Interviewer: The target is 23S rRNA (uridine(2479)-2'-O)-methyltransferase from Lentisphaerota: MLSGRLRKWMALLDNRHARKKSGLVLAEGLRCCQEAIVRRPDWLEAVLMTSDFAASSANVEILAKLSEYGLEPVILAEREFSRLNETEHPQGIMAVLRRPEWTLPTSLPEPFALILDQVAEPGNLGTILRTAWAVGLPSVWLVKGGADPYAPKVIRAGMGAQFALELAWFPDLAAAAQCLLELGGNRLWCAMPQAELSLYDERFSLAGGGLVIGNEARGVSAPELGTAVTIPMPGEAESLNAAQAATVFLCDYCLRRRK

The starting minibinder is: GLKVESPGDPETRIKIFTKNIADYKKALEENPNNMEPFLAPLKLMYRLIKQIVKEFKKQGEPEKYIKKLEKLADKVQALIDIVEAALAQ

Co-folded model of the target and the binder:
Amino acid sequence: MLSGRLRKWMALLDNRHARKKSGLVLAEGLRCCQEAIVRRPDWLEAVLMTSDFAASSANVEILAKLSEYGLEPVILAEREFSRLNETEHPQGIMAVLRRPEWTLPTSLPEPFALILDQVAEPGNLGTILRTAWAVGLPSVWLVKGGADPYAPKVIRAGMGAQFALELAWFPDLAAAAQCLLELGGNRLWCAMPQAELSLYDERFSLAGGGLVIGNEARGVSAPELGTAVTIPMPGEAESLNAAQAATVFLCDYCLRRRK
Amino acid sequence: GLKVESPGDPETRIKIFTKNIADYKKALEENPNNMEPFLAPLKLMYRLIKQIVKEFKKQGEPEKYIKKLEKLADKVQALIDIVEAALAQ
């Protein structure tokens, strides 16, 4: 009934251990597959598709690209494909990738390091990665304890940003802070709901430093490692979620610098 | 190899391939000086139809559907021939 390969791929959907053990990543949908195929062809292990996708002239460019790489698509029956997809209206394509092992950064990310300290909601993580990509950050640093950046939900929310960005992983915030210092970083900023300094303060500058976005419920895990900074909130709503906060800091930086 | 475990419904397959072939024909007419990108996709569609025919034969589907699909494969081959002739120039 199910092939051993299909069972292996199905395990990647909701099993972080299976993804870590295999090093395999599933990217669902045309947009995410296009980004993966174009940016990480060396990671491609398989491209899965339905008969309808494979036969459509709308898909000539991606099919021709796969042929250039010598990659034979795997045609799945609709029933098999539906067991791998998580969307209501699947587009009929999915990529299986093998990611490389985590490596430490060797240079300070310019203009600054964005550090995600245990961002736990897949939607928030994906949105932050997409936003970092859109504003031109080359990398994002992740601290153990948050959502898996290669979980299918996160990839879908990030629209394939994971394939454009260089992602780094750290066991804790102290390790990330130490790495920043060793690479010549000048300051670590911790985004907090309350702080003496706001992002409008002339003493606040991201350039050459790092910005920490904390866990949605617990905040920054080791706030003493940096200087607190806040987004002023004149209204009565509760604090911004992690993705909203990250977006404000990233866009404020980009607009001020006109990049 | 090209693996097709469930070929689906024969009437649906015929409708879909008929539309796709018409779409390819129009795309080739619109791109007379850039046909090379279409070659591999057309060859894939040819192989896909042939494999689906094999699966329908195994399932005992009526011969009328088999014949229609085989004619569609012939139409795909004709498009392949057009592209290969253009590339030989």

Designer: No binder here has been made or tested, so every structure and binding effect is a prediction.

Interviewer: What does G1K/E5R/L48N do to the binder?

Designer: In its opening loop, G1 grazes target E72 and E5 lies near the like-charged target E80, while L48 in helix 2 rests against target S51. The candidate is expected to be a far weaker binder, with no reliable placement on the target. Losing the nonpolar leucine may matter, but the three effects cannot be separated.

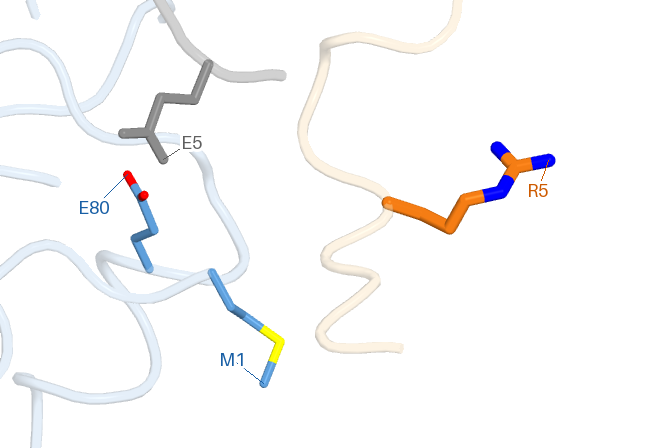
E5R near target M1 and E80, overlaid on the earlier pose, with the old side chain gray, the new one orange and target residues blue. Each close-up shows one of several predicted models, with close polar atoms joined by dashes; a bond that most other predictions lack is treated as absent in the text.

Interviewer: What about S6T?

Designer: Binder S6, in that loop, just brushes target A77. Predicted binding is about unchanged, so the starting design remains the incumbent. Threonine finds no lasting contact; elsewhere, binder E5 gains a salt bridge to target R79, and binder L44 leaves target P73.

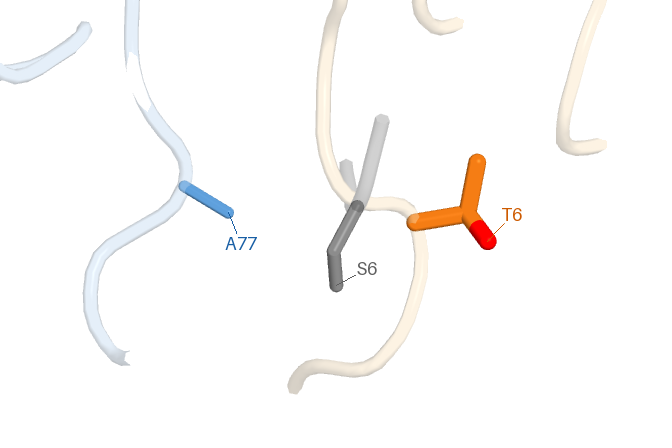
S6T beside target A77.

Interviewer: And P37F?

Designer: P37, in binder helix 2, lightly touches target V60 and A64. By the model, this candidate is much less likely to bind. No convincing complex emerges, perhaps because the large ring cannot fit where the compact proline sits.

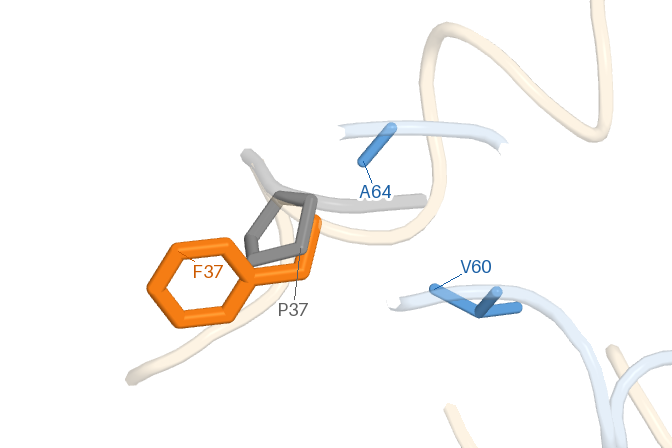
P37F overlaid on the earlier pose, with target V60 and A64.

Interviewer: How does N20V fare?

Designer: N20, in binder helix 1, lies against target A55 and hydrogen-bonds to its backbone. A far weaker binder is expected, and its position is uncertain. Valine's side chain cannot form hydrogen bonds, which suggests that the amide helps locate this helix.

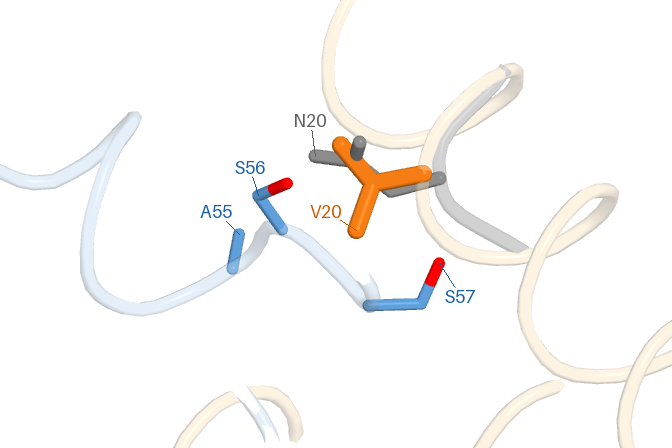
N20V overlaid on the earlier pose, with target A55, S56 and S57.

Interviewer: What happens with I16T/D23N/Y24H?

Designer: All are in binder helix 1. I16 leans on target D52, D23 skims target S57, and Y24 covers target S56, S57 and V60. Binding becomes much less likely, by the model, with no dependable arrangement. Smaller, more polar residues at 16 and 24 may give up useful packing, though no mutation is isolated.

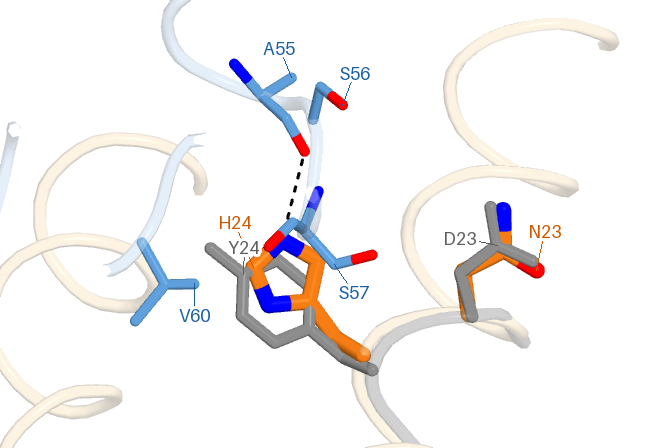
Y24H and D23N with target A55, S56, S57 and V60.

Interviewer: And L48K on its own?

Designer: This replaces the binder leucine that meets target S51. The candidate is expected to bind far more weakly and has no clear docking position. Together with the candidate containing L48N, it suggests that this site needs a nonpolar side chain.

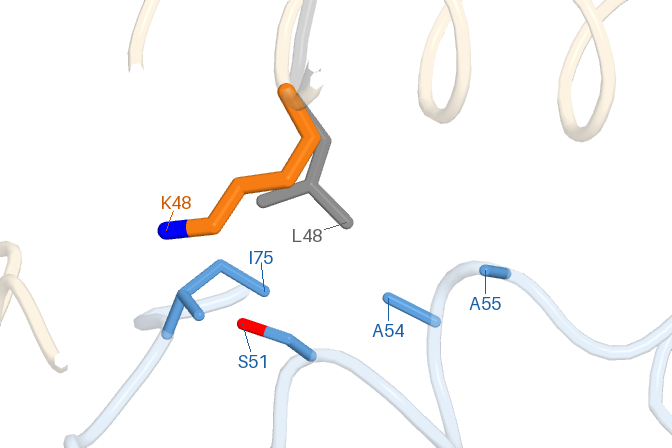
L48K overlaid on the earlier pose, with target S51, A54, A55 and I75.

Interviewer: What comes of S6T/P7Q/K19R?

Designer: Binder S6 grazes target A77, while P7 in the loop and K19 in helix 1 have no lasting target contact. This is expected to be a stronger binder and becomes the incumbent. None of the new residues holds onto the target. Binder L48 gains contact with target A54, and binder E5 escapes the like charge of target E80. However, binder R13 loses its salt bridge to target D52, and binder L44 parts from target P73. Removing proline might let the loop adjust, but the contacts leave the cause open.

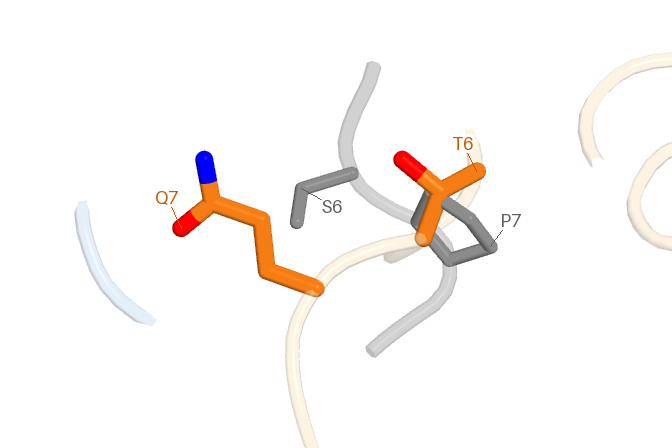
P7Q and S6T, with the old binder overlaid on the new pose.

Interviewer: On that background, what does K3T do?

Designer: K3, in the binder's loop, rests on target L2. The candidate is about as likely to bind, by the model, and is not kept. Threonine loses that contact, which therefore seems dispensable.

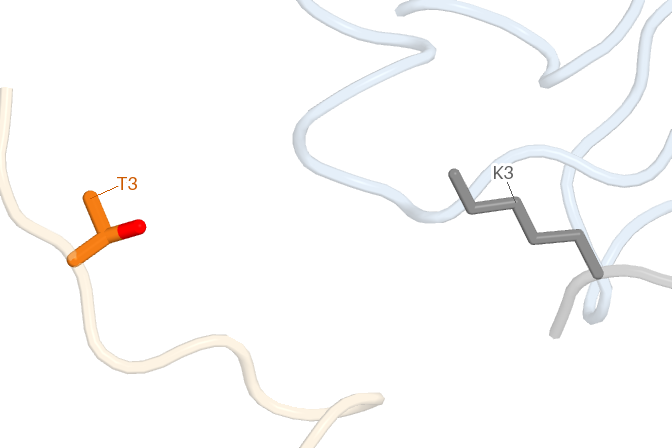
K3T, with the old binder overlaid on the new pose.

Interviewer: And G8E?

Designer: Binder G8 is a loop residue without a regular target partner. By the model, the candidate is more likely to bind, and it takes over as incumbent. Glutamate has no steady contact here either, so contacts don't explain the gain. Replacing glycine may limit the loop's flexibility.

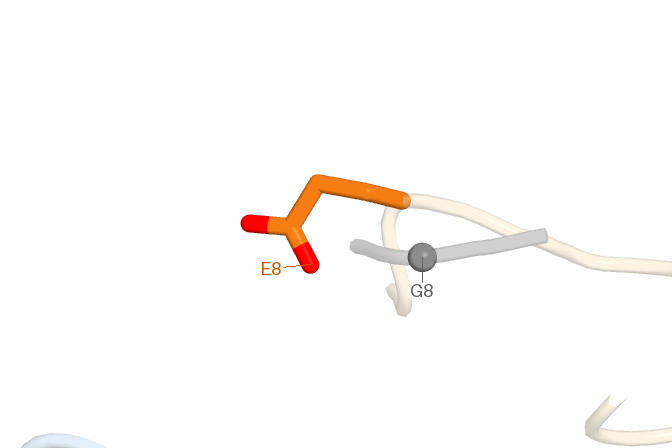
G8E in the binder.

Interviewer: What about L44K?

Designer: In the incumbent, L44 of helix 2 nestles against target A54 and P73. The expectation is a much weaker binder, with no trustworthy fit. Those target residues are nonpolar and probably cannot compensate for stripping water from a charged lysine.

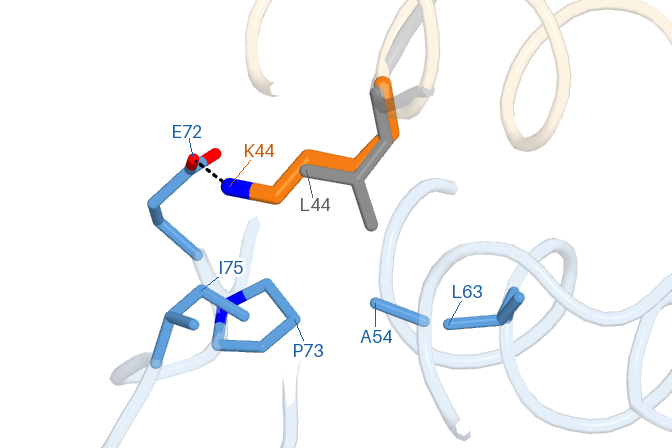
L44K with target A54, L63, E72, P73 and I75.

Interviewer: What does K3R change?

Designer: K3, in the incumbent's loop, has no persistent contact with the target. The candidate is expected to be neither a stronger nor a weaker binder, so lysine stays. Arginine only grazes target I75, apparently too lightly to matter.

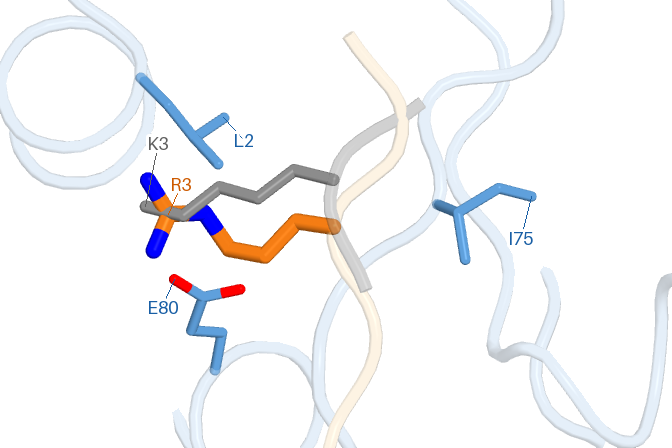
K3R with target L2, I75 and E80.

Interviewer: How does R13Y/Y24R/P41T compare?

Designer: In binder helix 1, R13 brushes target S51 and Y24 spans target S56, S57 and V60. P41 in helix 2 meets target V60 and L63. The model makes this candidate far less likely to bind and cannot place it reliably. Disrupted packing around target V60 is plausible, but no single mutation can be blamed.

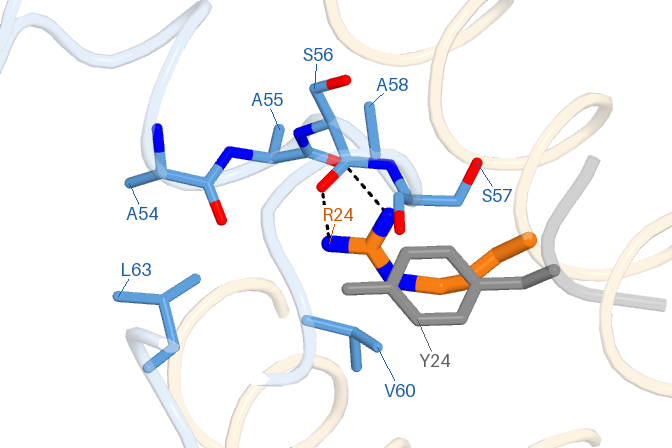
Y24R with target A54 through A58, V60 and L63.

Interviewer: And K75Q?

Designer: K75 lies in binder helix 3, without a steady target partner. Predicted binding stays about level, and the incumbent stands. Glutamine finds no partner either, so this charge seems to matter little to the interface.

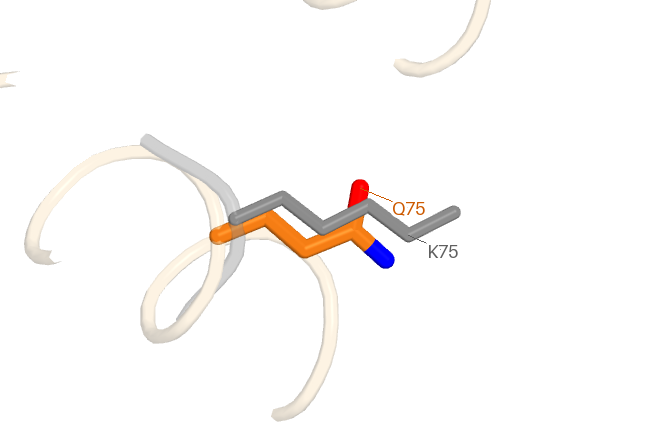
K75Q in the binder.

Interviewer: What happens with I52V?

Designer: I52, in binder helix 2, makes no lasting target contact. Binding is about as likely as before, by the model, and the mutation is not carried forward. Valine also stays off the target, while binder L48 picks up contact with target A55 without evident benefit.

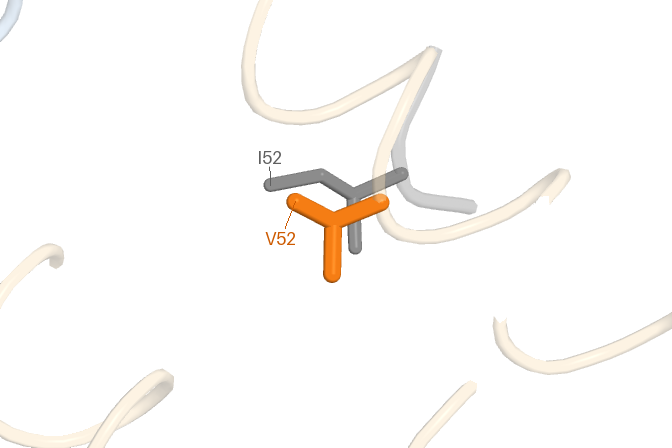
I52V in the binder.

Interviewer: How about R13E?

Designer: This reverses the charge of the binder's helix 1 arginine, which just skims target S51. A stronger binder is expected, and it becomes the incumbent. E13 hydrogen-bonds to target S51, and the binder shifts its position. In its loop, L2 now rests on target P73, V4 lies against target I75, and K3 forms a backbone-to-backbone hydrogen bond with that same I75. The gain may come from both the carboxylate, a good partner for a serine hydroxyl, and the loop settling along the target's strand.

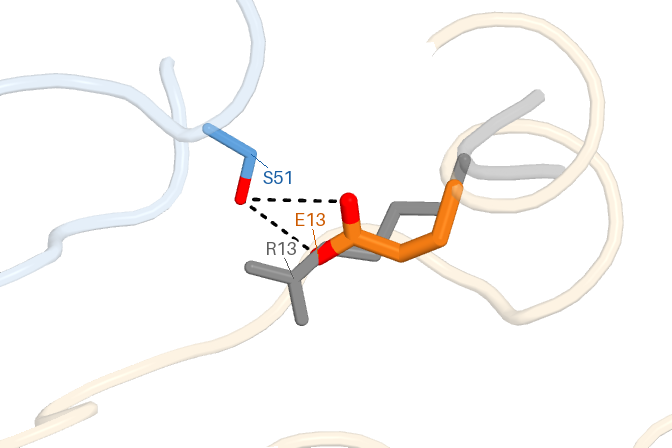
R13E beside target S51, with the old binder overlaid on the new pose.

Interviewer: What does E5D/F38Y/R47H do?

Designer: Binder E5 now lies against target V74 and L76, its backbone hydrogen-bonded to that of target I75. In binder helix 2, F38 meets target V60 and R47 forms a salt bridge with target E72. The candidate is far less likely to bind, by the model, and no credible complex forms. Aspartate offers less packing surface, tyrosine adds a hydroxyl near a nonpolar patch, and histidine is short and mostly uncharged. Any of these could contribute.

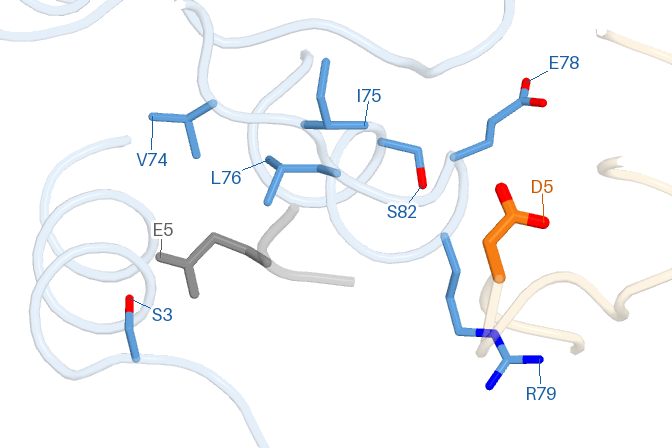
E5D overlaid on the earlier pose, with target residues including V74, I75 and L76.

Interviewer: And T6S/Q7V/E13M?

Designer: Binder T6 pairs its backbone with target I75 and A77, makes a further hydrogen bond to the A77 backbone, and both touches and hydrogen-bonds to target E80. Binder Q7 brushes target A77, and binder E13 hydrogen-bonds to target S51. Expected binding is much the same, so the incumbent remains.

Binder S6 keeps the bonds to the target backbone but leans on A77 instead of E80. Binder V7 grazes target S51, A77 and R79, and binder M13 rests against target S51. Elsewhere, binder E5 gains a backbone hydrogen bond with target M1, while binder I16 leaves target S51. The hydrogen bond from position 13 thus seems replaceable, although gains and losses may cancel.

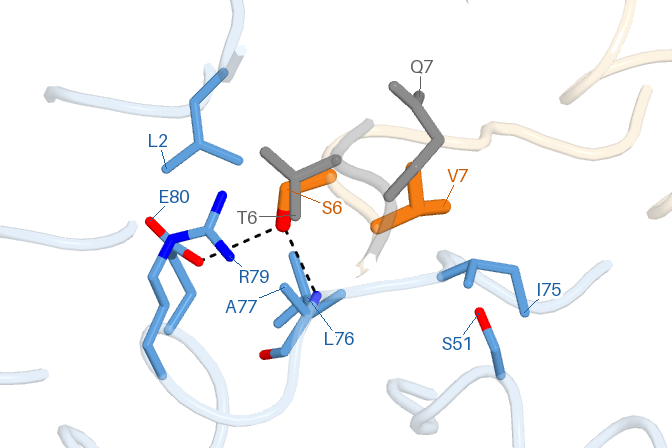
T6S and Q7V with target residues including S51, I75, A77, R79 and E80.

Interviewer: Which design comes out best overall?

Designer: The one carrying S6T/P7Q/G8E/R13E/K19R, which has a confidently predicted interface and is expected to be a far stronger binder than the start. Its sequence is: GLKVETQEDPETEIKIFTRNIADYKKALEENPNNMEPFLAPLKLMYRLIKQIVKEFKKQGEPEKYIKKLEKLADKVQALIDIVEAALAQ

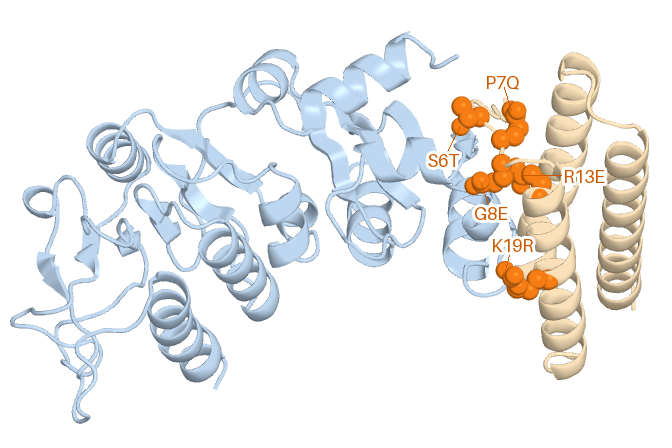
The final complex, with the target pale blue, the binder pale orange and side chains that differ from the start as orange spheres.

Interviewer: What does this target want from a binder?

Designer: The predictions favor largely nonpolar packing from two helices. Binder I16 covers target S51 and D52, binder F17 and M45 meet target A55, and binder Y24, F38 and P41 gather around target V60. Leucines suit binder positions 44 and 48, against target P73 and I75 respectively. Polar contacts accompany these: binder N20 hydrogen-bonds to target D52 in the final design, and binder R47 pairs with target E72. At binder position 13, glutamate is favored over arginine, and methionine appears tolerated.

They also favor an opening loop laid along the target's strand, with nonpolar binder L2 and V4 on target I75 and backbone hydrogen bonds from binder positions 3, 5 and 6. The clearest things to avoid in the binder, by the model, are lysine at 44 or 48, valine at 20 and phenylalanine at 37. Replacing I16, Y24, F38, P41 or R47 also looks risky, though that evidence comes only from combined mutations.